# Mutating a minibinder against GldH

The target is the gliding motility lipoprotein GldH from Flammeovirgaceae, possibly a single domain of it.

Target sequence: MYIKNFLLFGILGLSLLAACDSSRVVEEYVDYTEGNWYYDSVANFEVDIRDTTQDYNIYFNVRNSIAYPFYNLYIQYELSDSSGRLLRSNLQEFTLMHAKTGEPFGETASPAGEGIGLLYTHQFPLLNTYKFESAGTYTFRFNQYMQPDTLPGIYNVGIRVEKAKK

Starting minibinder: QPLTEKEKFERFKKFVVENGKLPEDISEDARKSVFRVLRALYAAANSGLDLAKVAEDFKSPYSPDELIELAKTPKVAEFLATLN

Predicted structure:
Amino acid sequence: MYIKNFLLFGILGLSLLAACDSSRVVEEYVDYTEGNWYYDSVANFEVDIRDTTQDYNIYFNVRNSIAYPFYNLYIQYELSDSSGRLLRSNLQEFTLMHAKTGEPFGETASPAGEGIGLLYTHQFPLLNTYKFESAGTYTFRFNQYMQPDTLPGIYNVGIRVEKAKK
Amino acid sequence: QPLTEKEKFERFKKFVVENGKLPEDISEDARKSVFRVLRALYAAANSGLDLAKVAEDFKSPYSPDELIELAKTPKVAEFLATLN
Repeated sequence: MYIKNFLLFGILGLSLLAACDSSRVVEEYVDYTEGNWYYDSVANFEVDIRDTTQDYNIYFNVRNSIAYPFYNLYIQYELSDSSGRLLRSNLQEFTLMHAKTGEPFGETASPAGEGIGLLYTHQFPLLNTYKFESAGTYTFRFNQYMQPDTLPGIYNVGIRVEKAKK
Repeated sequence: QPLTEKEKFERFKKFVVENGKLPEDISEDARKSVFRVLRALYAAANSGLDLAKVAEDFKSPYSPDELIELAKTPKVAEFLATLN
């Protein structure tokens, strides 16, 4: 009885925290249902920006299983404007697990379904307080720059764009 | 006299510079391995990453210093720039 009432109160509290996180512009994912991210498979995301007086925080998201064989992940990303003009192009290194222990960092381990096991979710800062010069549709492209042609243990690649706080 | 490792690398580098591609007389796995590290090094140089660390994160028949030298070679960089 008391535990049930506490859980209901906790759910309401989480709802209030979600309302405070209304800064989200977009959060999207590409699914690799076999857990394979191929060398030439570019994850592509379109983001509509209307307010150019606002700064934005941009994140690279990834979900990996224990089958992922590296402690790090090299990602080449590109940002283009609506005309296809390249605005940014950078290689970035993200650390998914401890190099010495192999323990995953991931914020949340969740079941991936039968036969896959747990997925570890990572949300990595990509661009902090970024200002777009004009309104329009921007394109983010993510490519894995690891050594295998077929990168195992990667089930989701995604982007999050949110309004930055002043 | 057998070629030294340095002489083997210099011949490999000369071929890549002259032809704008990796030699076909090495295994497909070796070509892919070298291509992937060169692509990463080219991108890392443009991104201000530690090139020695990047080179060490990849398996290759060539040393990190040799791979970095090759990735910075203008003909090789031109080839790498045509790949997305």

All structures and binding effects here are predictions rather than measurements, and they may be mistaken.

## Mutant 1: N46Q and A71L

Neither binder residue, N46 in helix 2 or A71 in helix 4, makes steady contact with the target. This mutant is predicted to bind better than the starting design, and both mutations are carried forward.

Q46 grazes target N90, while L71 makes no lasting contact. Binder S47 gains a hydrogen bond to N90, and binder E5 picks up target Y39 and D40, though binder S33 loses a bond to target Q147. The gain may be indirect and cannot be assigned to either mutation.

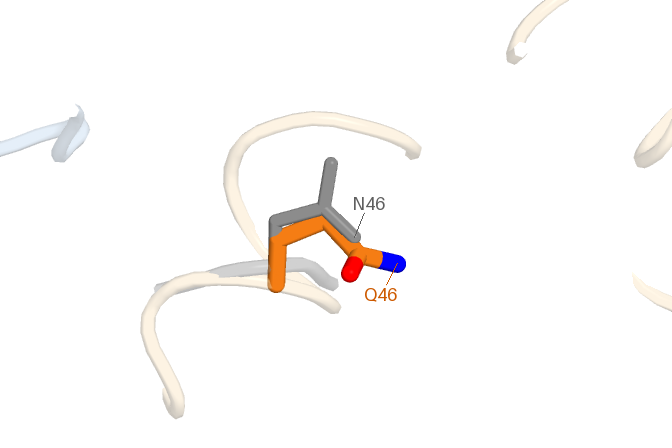
N46Q, with no target residue near enough to draw; close-ups show old side chains in gray, new ones in orange and target residues in blue. Here and below, any dashes link polar atoms that lie close in one sampled model; some don't hold up in repeat predictions, and the text doesn't count them.

## Mutant 2: T4Y and A40F

Binder T4, in the N-terminal loop, brushes target D40, and A40 in helix 2 lightly touches target L91 and Y145. Relative to the best design so far, this mutant is expected to bind far worse.

Y4 finds no steady partner, while F40 packs against target Y145 and M146. The binder loses its E5 contacts and the salt bridge from K32 to target D149. The large ring may hold helix 2 out of position.

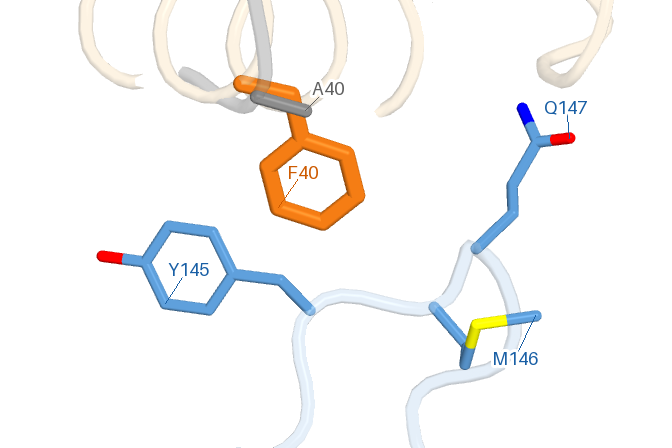
A40F beside target Y145, M146 and Q147.

## Mutant 3: A44M and S47W

In binder helix 2, A44 grazes target L91, while S47 rests against L91 and hydrogen-bonds to its backbone and to target N90. The predicted affinity declines sharply.

No reliable bound structure emerges. Tryptophan lacks the serine hydroxyl, and both replacements probably need more room than this target strand allows.

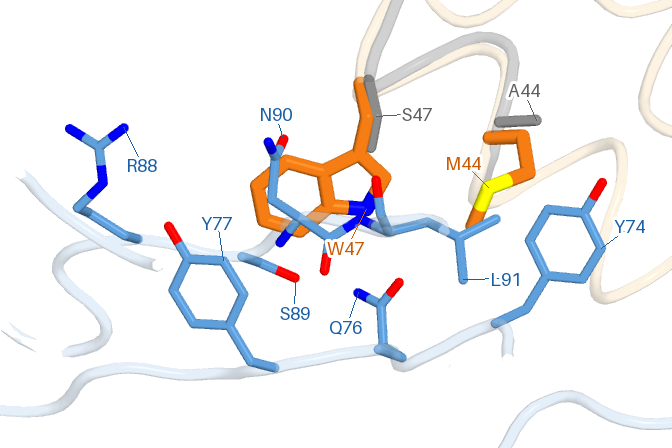
S47W and A44M overlaid on the earlier pose, near target residues including Y74, Q76, N90 and L91.

## Mutant 4: A44V and K59L

Binder A44 sits at the edge of target L91, and K59, in the loop after helix 3, bonds to target Q147 through its backbone. The prediction has this mutant binding far worse than the best design so far.

Its placement on the target is uncertain. A backbone bond does not require lysine, so suspicion falls on the branched valine crowding L91 or weakening the helix, although K59L may contribute.

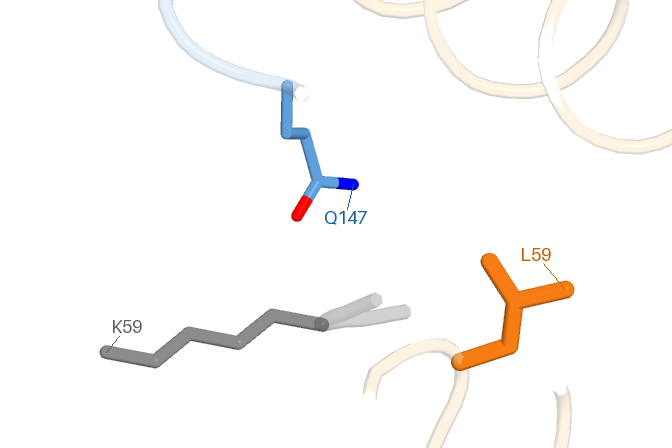
K59L overlaid on the earlier pose, with target Q147.

## Mutant 5: K32I and R39M

In binder helix 2, K32 forms a salt bridge with target D149, and R39 lies against target Y145. Compared with the best design so far, this mutant is predicted to bind worse.

I32 and M39 only skim those partners. Binder R36 gains hydrogen bonds to target Q144 and M146, but S47 loses its bond to target N90. Methionine may be a poor substitute for arginine, whose flat, charged tip suits a tyrosine ring.

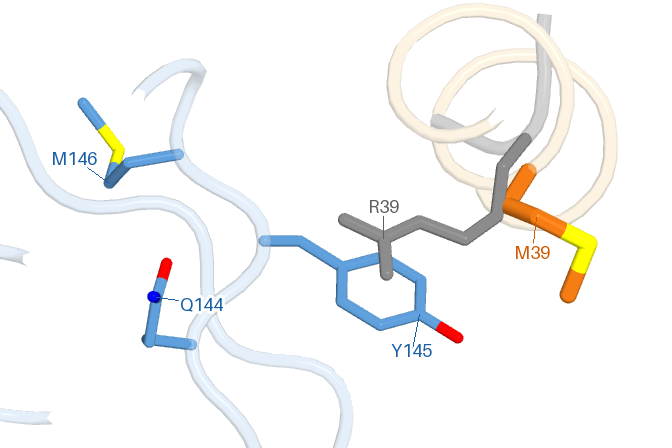
R39M beside target Q144, Y145 and M146.

## Mutant 6: K6R and A40I

Binder K6 in helix 1 brushes target Y39 and D40, and binder A40 has light contact with target L91 and Y145. The modelled affinity declines.

R6 has no steady contact, and binder E5 lets go of the target. I40 packs against target Y145, and binder R39 gains a hydrogen bond to that tyrosine. As with phenylalanine, extra packing at position 40 comes without a net benefit, suggesting that alanine fits the space better.

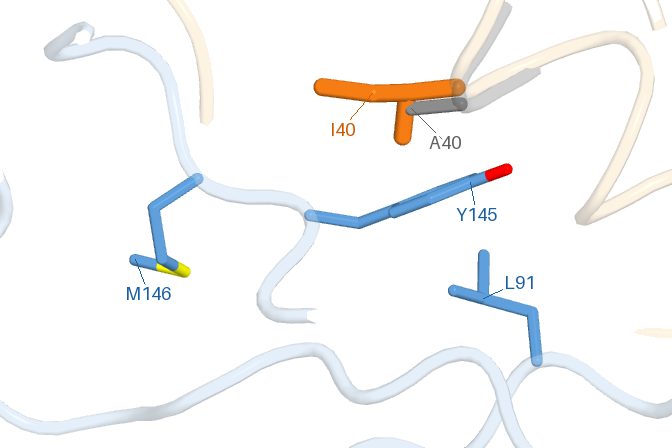
A40I beside target L91, Y145 and M146.

## Mutant 7: R39L and K59S

Binder R39 rests on target Y145, and the backbone of binder K59 bonds to target Q147. This mutant is predicted to bind worse than the best design so far.

S59 keeps the backbone bond, but L39 hardly reaches Y145. Binder R36 shifts a hydrogen bond from the backbone of Q147 to that of target M146, and S47 loses its bond to target N90. The resemblance to mutant 5 points toward the missing arginine.

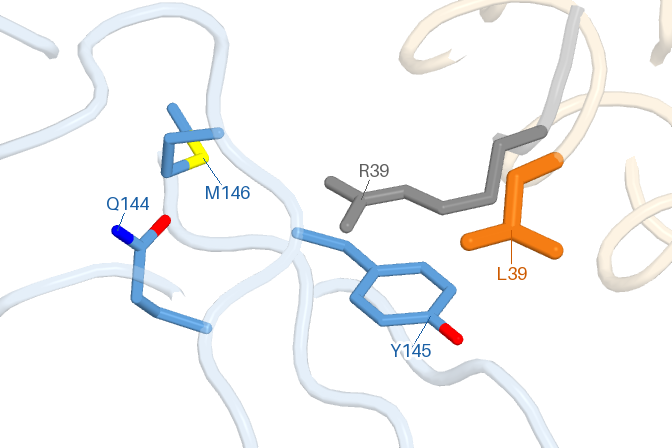
R39L beside target Q144, Y145 and M146.

## Mutant 8: K14A and F58H

Binder K14 in helix 1 has no steady target contact, while F58 in helix 3 nestles against target Y74, M146 and Q147. Relative to the best design so far, this mutant is expected to bind worse.

H58 keeps that packing and adds a hydrogen bond to the backbone of target Y145, while A14 stays off the target. Binder R36 and R39 gain contacts and E5 loses its own. These changes do not explain the decline.

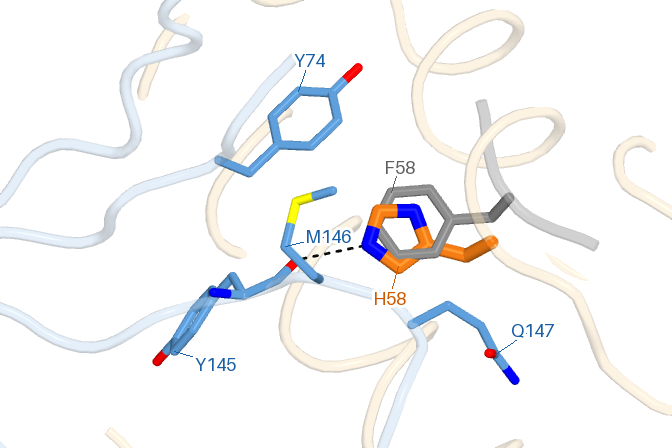
F58H among target Y74, Y145, M146 and Q147.

## Mutant 9: K6S and D57M

Binder K6 grazes target Y39 and D40. D57 in helix 3 hydrogen-bonds to target N72 and Y74 and packs against Y74, despite the nearby negative charge of target E93. The computed affinity falls steeply.

S6 hydrogen-bonds to Y39 and D40, and M57 lies against Y74 and target M146. However, the aspartate's bonds vanish, and binder F58 and R39 lose their packing on target Y74 and Y145, respectively. Those losses probably outweigh any relief from charge repulsion.

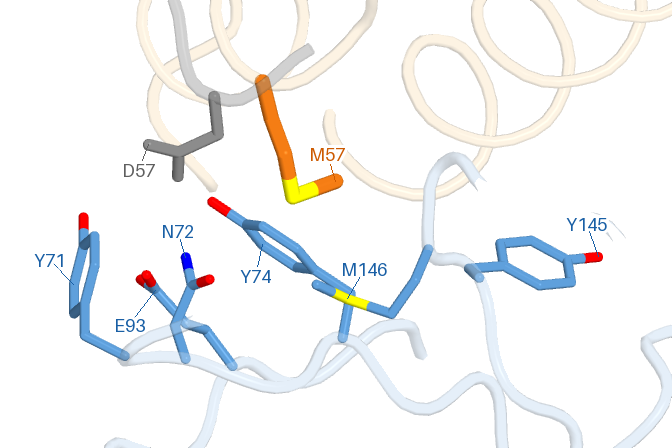
D57M among target residues including N72, Y74, E93 and M146.

## Mutant 10: E5I and V54F

Binder E5 in helix 1 leans on target Y39 and bonds through its backbone to target D40. V54 in helix 3 packs against target Y74. This mutant is predicted to bind far worse than the best design so far.

I5 makes no lasting contact. F54 reaches both Y74 and target L91, but binder F58 comes off Y74 and K59 loses its bond to target Q147. The larger ring may displace the end of helix 3.

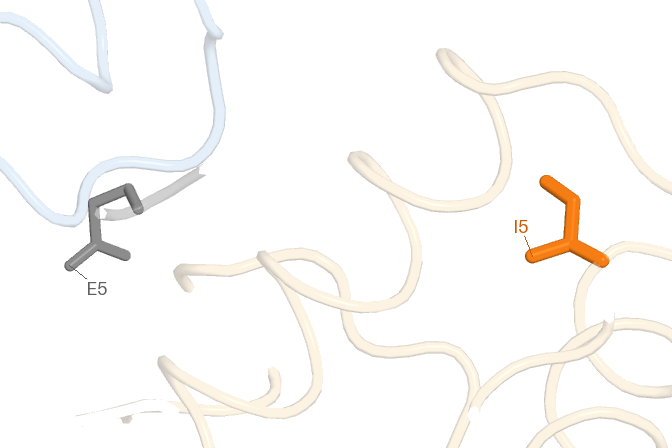
E5I with the old binder overlaid on the new pose, and no target residue near enough to draw.

## Mutant 11: F58H and Y62E

Binder F58 packs against target Y74, M146 and Q147, while Y62, in the following loop, has no steady target contact. Relative to the best design so far, this mutant is expected to bind better, and both mutations are carried forward.

H58 again keeps the packing and bonds to the backbone of target Y145, as its polar ring allows. E62 brushes Q147, and binder S33 regains its bond there. Binder R36 gains packing on target P148, and R39 bonds to the backbone of target Y39. The E5 contacts and K32 salt bridge disappear, so they seem dispensable. Since F58H also appears in mutant 8, the accompanying mutation matters: Y62E may help, K14A may hurt, or both.

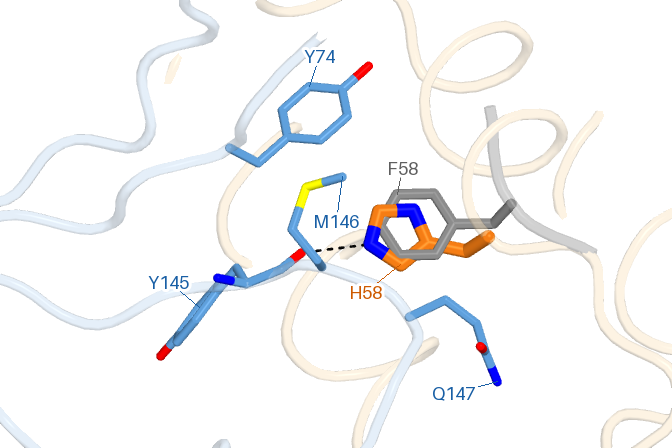
F58H beside target Y74, Y145, M146 and Q147.

## Mutant 12: S60T and K75E

Binder S60, in the loop after helix 3, now touches and hydrogen-bonds to target Q147. K75 in helix 5 has no steady contact. The predicted affinity drops sharply.

T60 still touches Q147 but loses the bond, perhaps because its extra methyl group turns the hydroxyl away. E75 stays off the target, though its reversed charge could act indirectly.

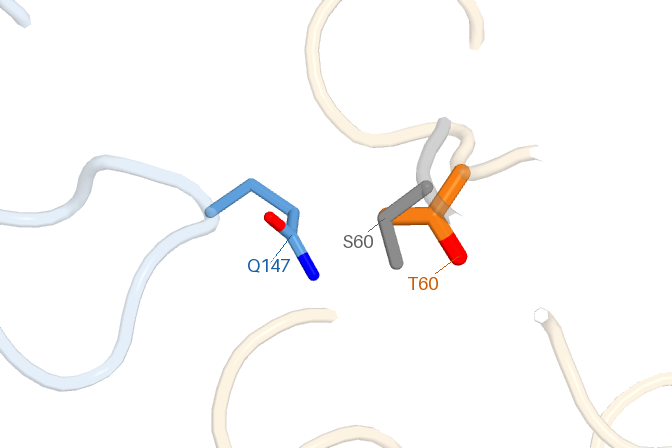
S60T beside target Q147.

## Mutant 13: R36T and R39M

In binder helix 2, R36 packs against target Y39, P148 and D149, forms a salt bridge with D149 and bonds to the Q147 backbone. Binder R39 rests on target Y145 and bonds to the backbones of target Y39 and Q144. According to the prediction, this mutant binds far worse than the best design so far.

The complex cannot be modelled with confidence. Neither threonine nor methionine offers arginine's long, positively charged hydrogen-bond donor, so much of this network is probably lost.

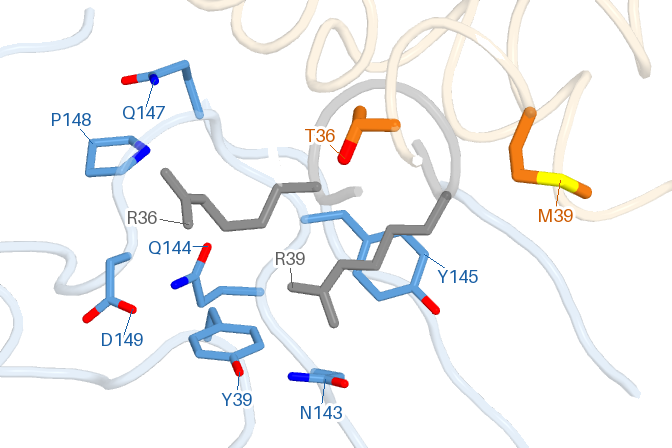
R36T and R39M overlaid on the earlier pose, near target residues including Y39, Y145, Q147 and D149.

## Mutant 14: A40L and K53M

Binder A40 skims target L91 and Y145. K53 in helix 3 forms a salt bridge with target E93 and hydrogen-bonds to target Y71 and Y74. Against the best design so far, this mutant is expected to bind far worse.

No dependable binding mode is found. Methionine cannot replace lysine's charged amine, and leucine again adds bulk at position 40. Either could be responsible.

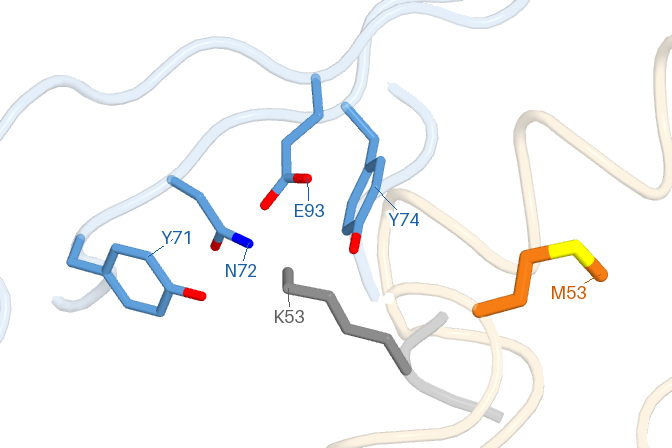
K53M overlaid on the earlier pose, near target Y71, N72, Y74 and E93.

## Mutant 15: R39Y and S60R

Binder R39 lies on target Y145 and bonds to nearby target backbone, while binder S60 bonds to target Q147. The modelled affinity declines greatly.

The binder's position is left uncertain. Tyrosine probably cannot reproduce the arginine's bonds, and an arginine at 60 may be too large for the serine's niche.

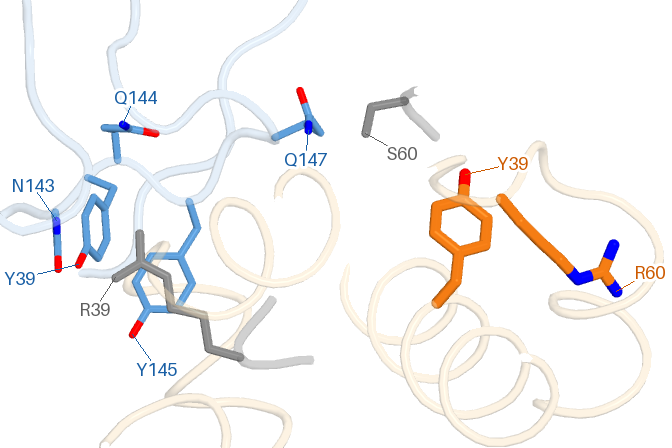
R39Y and S60R overlaid on the earlier pose, near target Y39, N143, Q144, Y145 and Q147.

## Mutant 16: K53G and K59R

Binder K53 engages target Y71, Y74 and E93, while binder K59 now only grazes target Q147. The prediction puts this mutant's binding far below that of the best design so far.

Again there is no trustworthy complex. Glycine removes the lysine's interactions and tends to loosen a helix, making it a likelier cause than the conservative K59R.

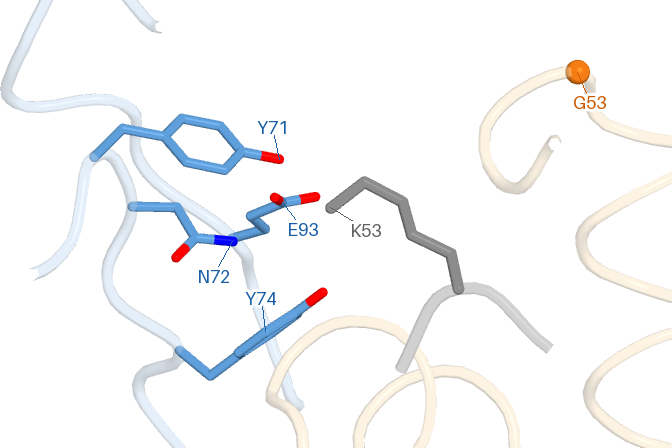
K53G overlaid on the earlier pose, near target Y71, N72, Y74 and E93.

## Mutant 17: S33A and V54L

Binder S33 in helix 2 hydrogen-bonds to target Q147, and binder V54 sits against target Y74. Relative to the best design so far, this mutant is predicted to bind far worse.

The prediction settles on no clear pose. Alanine removes the hydroxyl, but mutant 1 improves in the prediction while losing that bond, so crowding by leucine at Y74 may matter more.

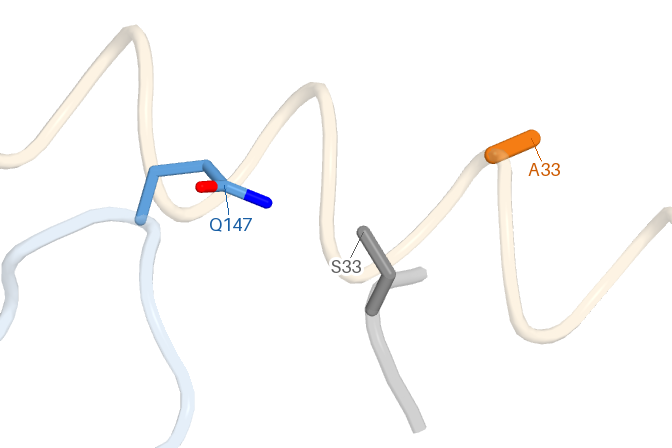
S33A overlaid on the earlier pose, with target Q147.

## The best design and what GldH wants

The best design is mutant 11, carrying N46Q, F58H, Y62E and A71L. It is predicted to bind far better than the starting design, with a confidently modelled interface.

Final sequence: QPLTEKEKFERFKKFVVENGKLPEDISEDARKSVFRVLRALYAAAQSGLDLAKVAEDHKSPESPDELIELLKTPKVAEFLATLN

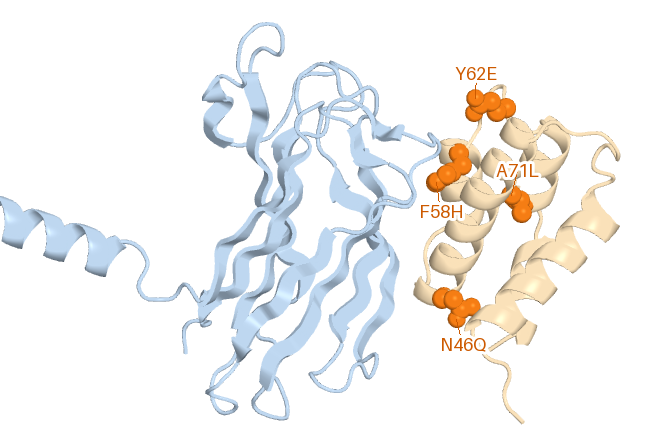
The final complex, with the target in pale blue, the binder in pale orange and mutated side chains as orange spheres.

Because every mutant changes a pair of residues, preferences at single positions are inferences. Binder helices 2 and 3 carry most of the interface.

Along the target's Y145 to D149 loop, the predictions favor arginines at binder positions 36 and 39, which combine packing with bonds to the target backbone. Serines at 33 and 60 bond to target Q147, and histidine at 58 does well when paired with E62.

On the target's strands, they favor binder K53 opposite E93, D57 bonding to N72 and Y74, and S47 bonding to N90 and the L91 backbone. Binder A43, L49 and V54 supply compact nonpolar packing around target L91, Y74 and Y145.

The predictions argue against enlarging binder positions 40, 44, 47, 54 and 60, and against trading the charged side chains at 36, 39, 53 and 57 for uncharged ones.